# Mutating a nanobody against a Ruegeria profundi HPt domain-containing protein

Target, the HPt domain-containing protein: MADLPLDADIFDTLQDTMGEGFVEDLVNTFLEEAPGLIKEMKAAMVVGDADKFRRGAHSLKSNANVFGATDLAKQARQLELGGLNSDNGPQIEALEDRYAEASAALIEWRDG

Starting nanobody, numbered sequentially along the chain: QVQLVESGGGLVQAGGSLRLSCAASGATSSLYIMTWFRQAPGKEREFVAAVNPRTGETTYLPSVKGRFTISRDNAKNTVYLQMSSLKPEDTAVYYCGGIGVNRGGFFEFIFYWGQGTQVTVSS

Here is the predicted structure of the unmutated complex.
């Protein structure tokens, strides 16, 4: 069985540096703000704004790495490097799947 | 860009007191969560104390609660860790950490930490 969508070493190090209470604050902020990044990427696809698409992908990659959401970060990196292209539809769907997995794991950690 | 510089470490006897300072300098103006963590030789990093700017609340490692106090001087952009009733097991390099949030344009966490200051507590 695959491990949780979060890299345990990265996530444990975050807690050891910031404390569980502040990690919960970071998780809440990420869950609140990250859907907006994906929304901006989708809007950028519609209007053909390659710079906004790449910047949204970059920020999502950076934020995902904070929590060790490595699969989400990898998908965001692929979108950052590849930019706007004909494969963006399936790529965004995969990105949303990786976000759902990461967010569920973060919620389980916060609420469990 | 933010730089964090710790100071105030040193050698102290068990039962003694020290005040650590973490001076923040640089460009970023957003509200920051500020933390202290420590690392003793051969051990993992350990959270010590933090202040939550949203609520004003503080959190402490249970073993230091009641002995250590984190505080912030807004005018000096400095965070303090007042340590009292020090024990040999408090011996470590103490690091200040800070978290900025870039909300202009694209949301992004930004993390900062200093080079550390040595605290040694002798018996």
């Amino acid at each position: 069985m695959a491990d949780l969508p979060l890299d345990a070493d990265i996530f444990d190090t975050l807690q050891d540096t910031m404390g569980e209470g502040f990690v919960e604050d970071l998780v809440n902020t990420f869950l609140e703000e990250a859907p907006g990044l994906i929304k901006e990427m989708k809007a950028a696809m519609v209007v053909g704004d390659a710079d906004k698409f790449r910047r949204g992908a970059h920020s999502l990659k950076s934020n995902a790495n904070v929590f060790g959401a490595t699969d989400l970060a990898k998908q965001a990196r692929q979108l950052e490097l590849g930019g706007l292209n004909s494969d963006n539809g399936p790529q965004i769907e995969a990105l949303e799947d990786r976000y759902a997995e990461a967010s569920a794991a973060l919620i389980e950690w916060r609420d469990g | 860009q933010v730089q964090l510089v710790e100071s105030g470490g040193g050698l102290v006897q068990a039962g003694g007191s020290l005040r650590l300072s973490c001076a923040a300098s640089g460009a970023t103006s957003s509200l920051y969560i500020m933390t202290w963590f420590r690392q003793a030789p051969g051990k993992e990093r350990e959270f010590v104390a933090a202040v939550n700017p949203r609520t004003g609340e503080t959190t402490y490692l249970p073993s230091v609660k009641g002995r250590f106090t984190i505080s912030r001087d807004n005018a000096k952009n400095t965070v303090y860790l007042q340590m009292s009733s020090l024990k040999p097991e408090d011996t470590a390099v103490y690091y200040c950490g800070g978290i900025g949030v870039n909300r202009g344009g694209f949301f992004e966490f930004i993390f900062y930490w200093g080079q550390g200051t040595q605290v040694t507590v002798s018996s």

All structures and binding changes below were computed rather than measured.

## Trial 1

The binder mutations were I to G at position 33 (CDR1), N to Q at 52 (CDR2) and F to L at 107 (CDR3). I33 and N52 lay against target F22, while F107 touched target T29, E33, L37 and N63.

The set weakened predicted binding relative to the starting design, which remained the reference. G33 only grazed F22, Q52 shifted to target G21, and L107 lost L37. Despite some new contacts, binder E108 and F109 also lost hydrogen bonds. The smaller side chains at 33 and 107 probably filled the interface less well.

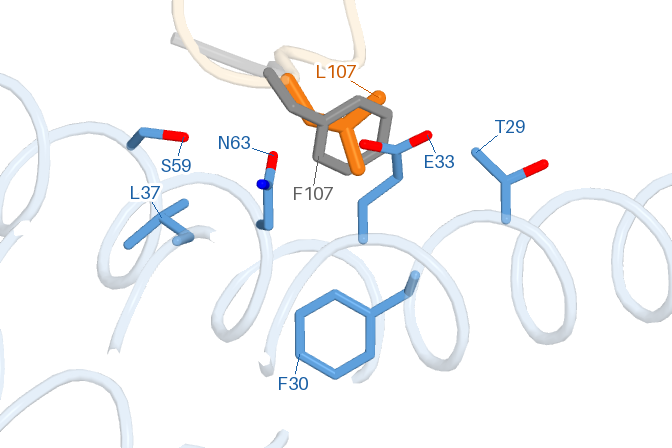
F to L at 107 near target T29, E33 and L37, with the old side chain gray, the new one orange and target residues blue. These views use one predicted model apiece and draw its polar contacts as dashes; the description keeps to bonds found in a majority of the models.

## Trial 2

Next came A to I at position 50, F to W at 106 and F to H at 107. A50 touched target F22, F106 covered target L37, E40, K52, R55 and G56, and F107 also met L37.

Against the reference, the variant was predicted to bind far more weakly, and no reliable complex emerged. Crowding at 50 or a polar ring at 107 could have been responsible.

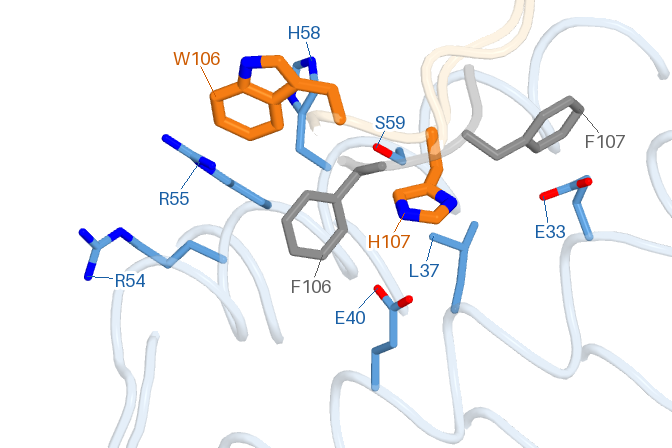
F to W at 106 and F to H at 107, near target E33, L37 and R55.

## Trial 3

This trial combined E to S at position 57, I to V at 99 and G to A at 100. Only I99, in CDR3, had steady contacts, with target M18 and L26.

The mutations left the nanobody a stronger predicted binder, and it became the reference. V99 touched M18 and F22, and binder F107 gained target F30. S57 and A100 made no lasting contacts. Removing an acid near this acidic target, or stiffening CDR3 with alanine, may have helped.

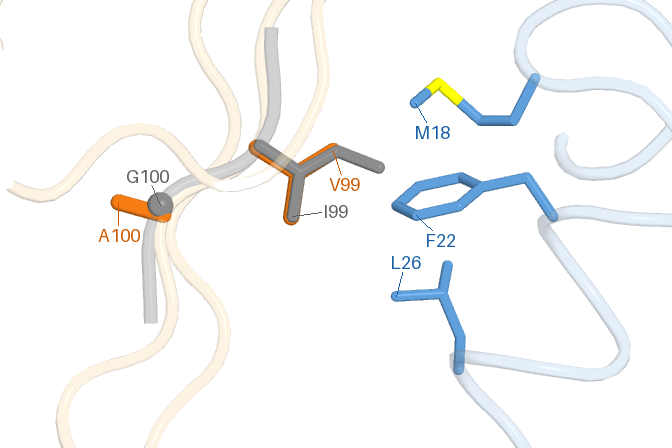
I to V at 99 and G to A at 100, with target M18, F22 and L26.

## Trial 4

The mutations were V to N at position 99, beside target M18 and F22, and F to Y at 109. F109 sat among target L26, T29, F30, N63, V66 and F67, its backbone hydrogen-bonded to N63.

Our calculations indicated that the pair strongly disfavored complex formation, leaving no trustworthy pose. Both put polar groups into largely nonpolar surroundings, where shedding water is probably costly.

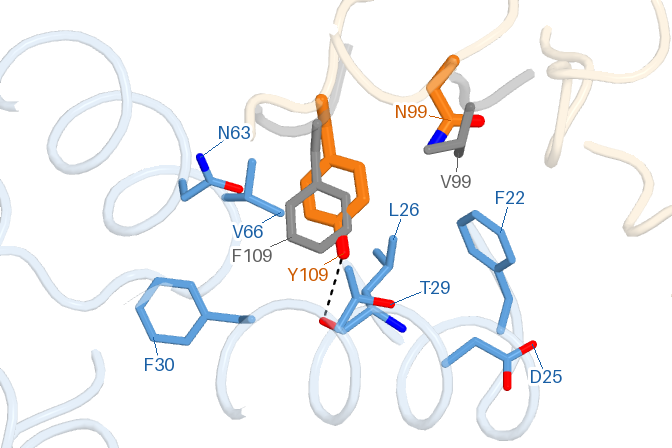
V to N at 99 and F to Y at 109, near target F22, L26 and F30.

## Trial 5

Here CDR3 took G to L at position 105 and F to Y at both 109 and 111. G105 had no steady partner, F109 occupied its nonpolar pocket, and F111 touched target L14, M18, L26 and V66.

The set greatly weakened predicted binding, and the binder could not be placed reliably. The hydroxyls may have lacked partners, or the loop may have needed glycine's flexibility.

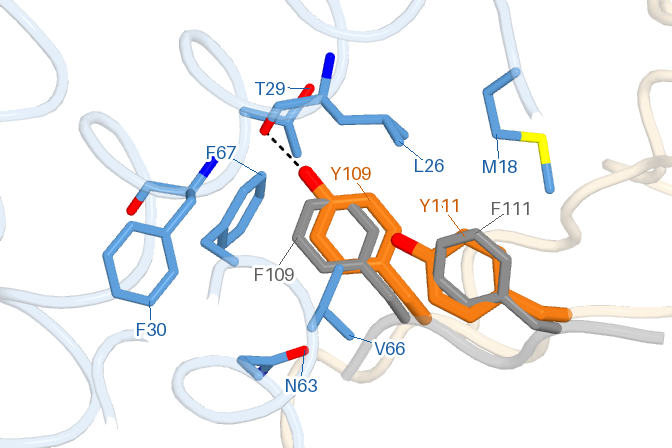
F to Y at 109 and 111, near target M18, L26 and V66.

## Trial 6

This variant carried F to M at position 109 and F to H at 111, replacing two rings that shared target L26 and V66.

Compared with the reference, it was expected to bind much more weakly, and its pose was uncertain. Flexible methionine and polar histidine were probably poor substitutes for flat hydrocarbon rings.

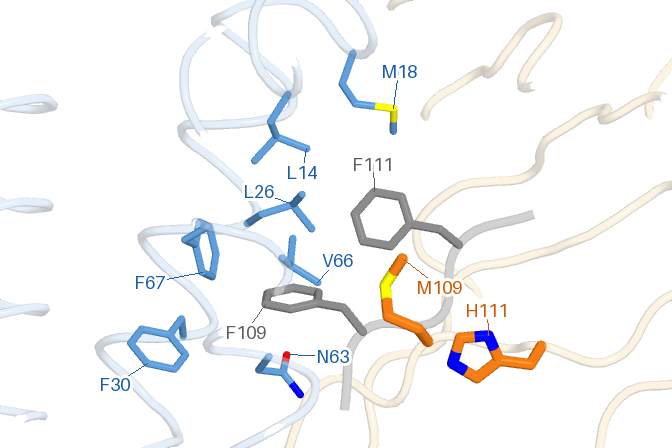
F to M at 109 and F to H at 111, near target L14, L26 and V66.

## Trial 7

F to N at position 107 accompanied F to M at 109. Both original residues touched target T29, F30 and N63.

The pair left a far weaker predicted binder, with no dependable docked structure. Removing both rings likely emptied much of the interface's center.

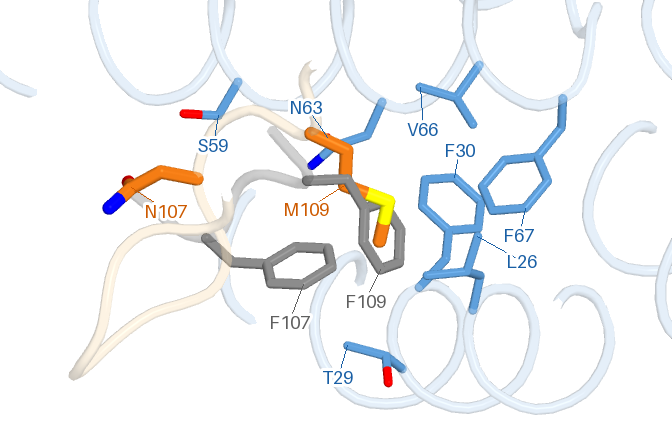
F to N at 107 and F to M at 109, near target T29, F30 and N63.

## Trial 8

In CDR2, R to K at position 54 was paired with T to D at 55. Neither original residue touched the target consistently.

Our calculations indicated that the pair favored complex formation, so this variant became the reference. K54 and D55 formed no steady contacts either, leaving the gain unexplained.

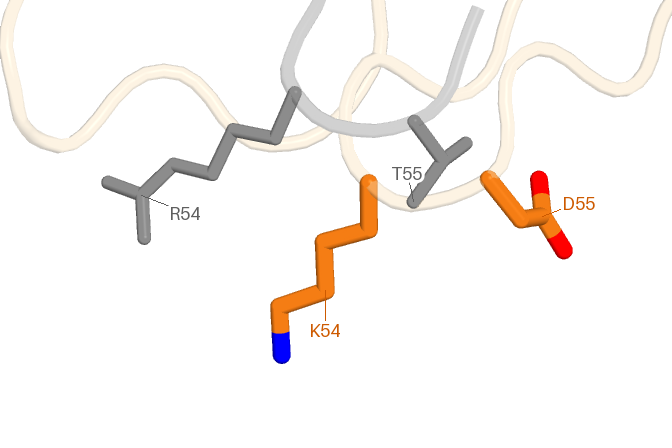
R to K at 54 and T to D at 55, with no target residue close enough to draw.

## Trial 9

The mutations were V to Y at position 51, which brushed target F22, and R to K at 103, which formed a salt bridge with target E33.

Together they weakened predicted binding. K103 kept the bridge, but Y51 had no steady contact. Binder A50 and N52 lost F22 and binder I33 lost target L26, although V99 regained F22. The bulky tyrosine may have displaced CDR2.

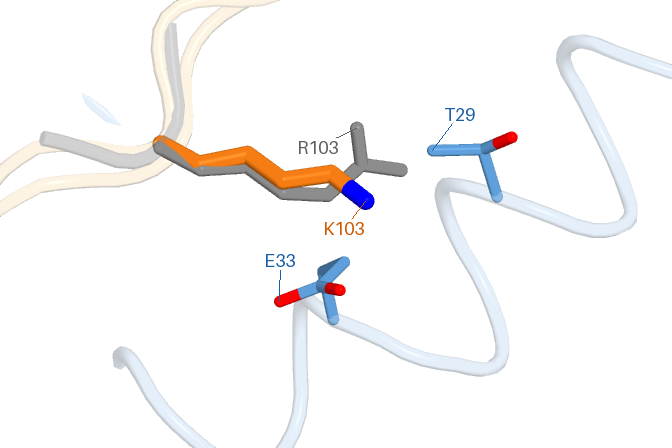
R to K at 103, with target T29 and E33.

## Trial 10

This trial made F to M at position 106 and F to L at both 107 and 109. These rings spanned the target from R55 through L37 and F30 to F67.

Versus the reference, modelled binding was far weaker, without a credible pose. All three replacements were hydrophobic, suggesting that ring shape and size mattered too.

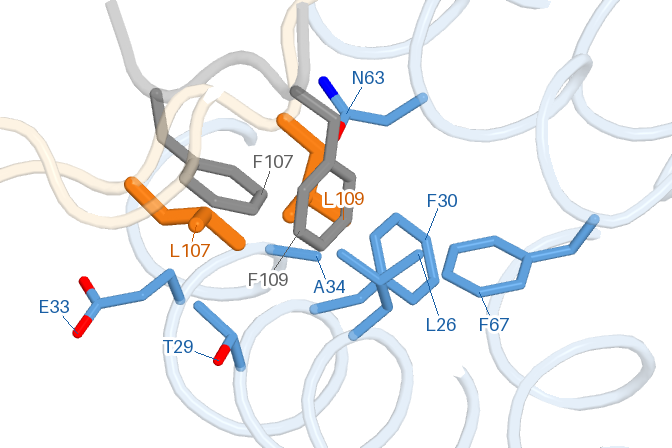
F to L at 107 and 109, near target L26, F30 and E33.

## Trial 11

F to Y at position 107 came with E to Y at 108. F107 reached target F30 and L37, while E108 hydrogen-bonded to target S62.

The result was a much weaker predicted binder. Y107 kept its backbone bond to target N63 but lost F30 and L37. Y108 rested on target S59 without the S62 bond, and binder F109 lost F30. The larger side chains probably unseated the loop.

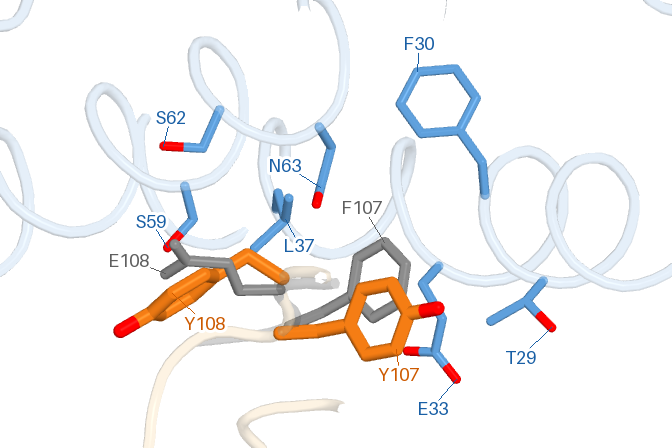
F to Y at 107 and E to Y at 108, near target F30, L37 and S62.

## Trial 12

The mutations were F to Y at position 107, E to Q at 108 and F to M at 109. Both rings touched target F30, and E108 bonded to target S62.

Our calculations indicated that this set heavily disfavored binding. Q108 preserved the S62 bond, but Y107 lost F30 and L37, M109 lost T29 and F30, and binder R103 lost its salt bridge. Keeping the backbone bonds to target N63 apparently could not offset the poorer packing.

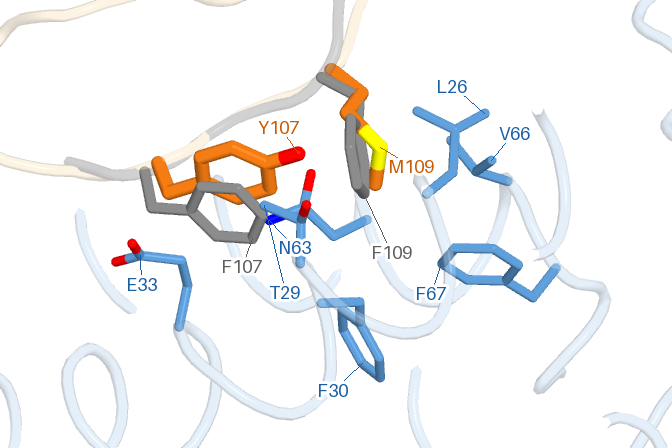
F to Y at 107 and F to M at 109, near target T29, F30 and N63.

## Trial 13

Y to H at position 32 was combined with A to L at 50. Y32 touched target L26, and A50 touched target F22.

The pair reduced predicted affinity. H32 had no steady partner. L50 kept F22 and binder V99 regained it, but binder N52 lost it, and I33 lost target M18 and L26. Leucine may have pushed its neighbors off the surface.

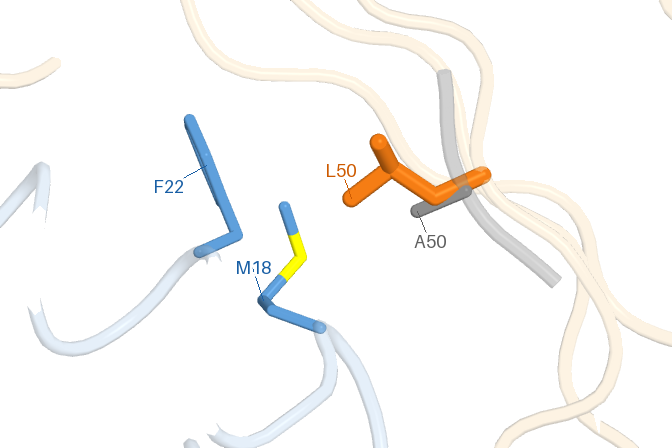
A to L at 50, with target M18 and F22.

## Trial 14

This variant had V to I at position 51, which skimmed target F22, and F to W at 106, which covered target L37, K52, R55 and G56.

It and the reference were predicted to bind about equally, so the reference stayed. I51 still only skimmed F22, while W106 kept those four partners and added target E40. The site apparently had room for a larger ring, so tryptophan was probably not the main problem in trial 2.

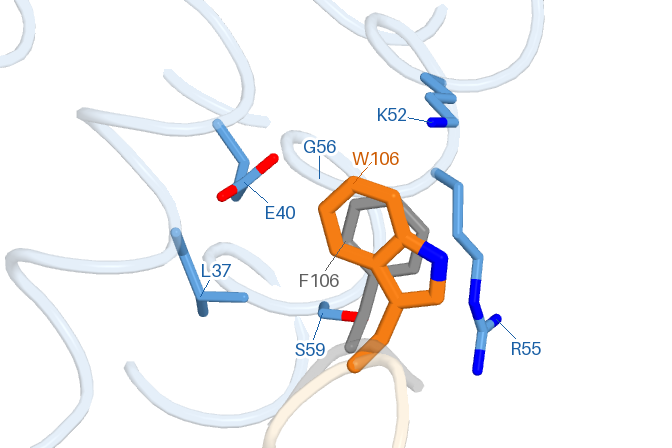
F to W at 106, near target L37, E40, K52 and R55.

## Trial 15

V to P at position 99 was paired with F to P at 111. Both original residues touched target M18, and F111 also met target L14 and V66.

This left a far poorer predicted binder with no well-defined pose. Proline restricts the backbone and lacks an amide hydrogen, so it may have distorted the base of CDR3.

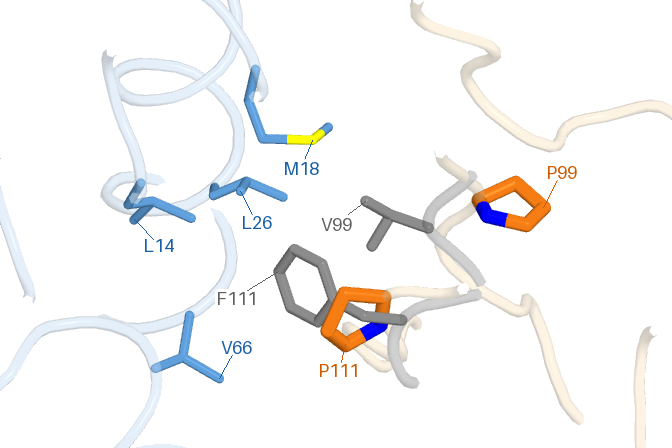
V to P at 99 and F to P at 111, laid onto the earlier pose near target L14, M18 and V66.

## Trial 16

The mutations were V to L at position 99, beside target M18, F to N at 106 and F to L at 107. Both rings touched target L37.

Our calculations indicated that complex formation was strongly disfavored, with no reliable arrangement. Losing both rings around L37 was a plausible cause.

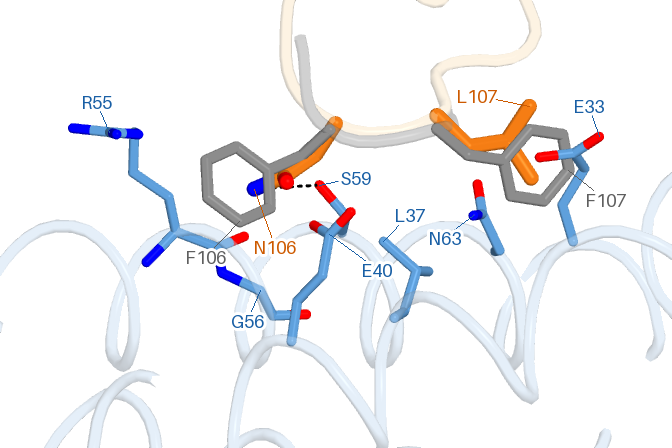
F to N at 106 and F to L at 107, near target E33, L37 and R55.

## Trial 17

This trial made K to R at position 54, S to D at 57 and V to I at 99. K54 had no steady contact, S57 grazed target F22, and V99 touched target M18.

The set weakened predicted binding. Contacts at these positions were unchanged, though binder F111 lost M18. Returning an acid to 57 and isoleucine to 99 may have undone the gain from trial 3.

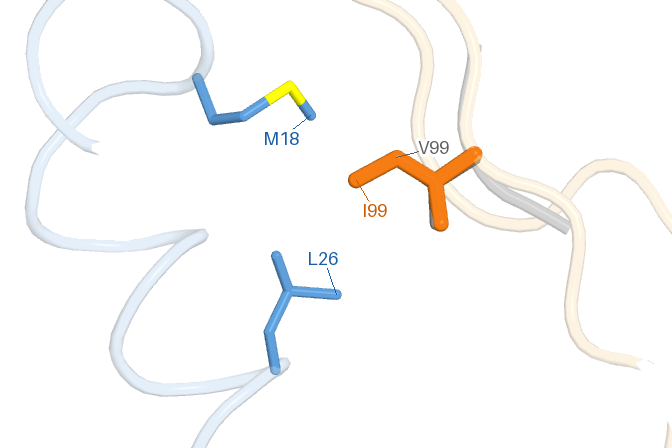
V to I at 99, with target M18 and L26.

## The best design

The trial 8 variant was best overall, with far stronger predicted binding than the start. It carried K54, D55, S57, V99 and A100, none of them tested alone.

Final sequence: QVQLVESGGGLVQAGGSLRLSCAASGATSSLYIMTWFRQAPGKEREFVAAVNPKDGSTTYLPSVKGRFTISRDNAKNTVYLQMSSLKPEDTAVYYCGGVAVNRGGFFEFIFYWGQGTQVTVSS

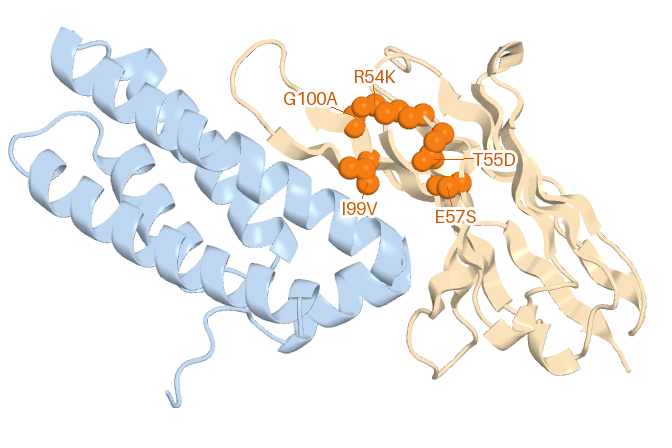
The final complex, with the target pale blue, the binder pale orange and the changed side chains as orange spheres.

## What the predictions favor for this target

The predictions favored an aromatic CDR3, with phenylalanine at 107, 109 and 111 covering target L14, M18, L26, F30, L37, V66 and F67. Every variant that replaced one fared worse, though always alongside other mutations. Position 106 appeared to accept F or W. Binder R103 paired with target E33, E108 bonded to target S62, and the backbone at 107 and 109 bonded to target N63.

Around target M18, F22 and L26, the favored binder residues were Y32, I33, a small A50, N52 and a compact V99. Framework T35, F37, F47 and W113 held the target stretch from D16 to G19.

The predictions argued against polar or nonaromatic replacements for the CDR3 rings, prolines at that loop's base, and much extra bulk at 50, 51 or 108. The modelled gains came from modest changes around an intact aromatic core.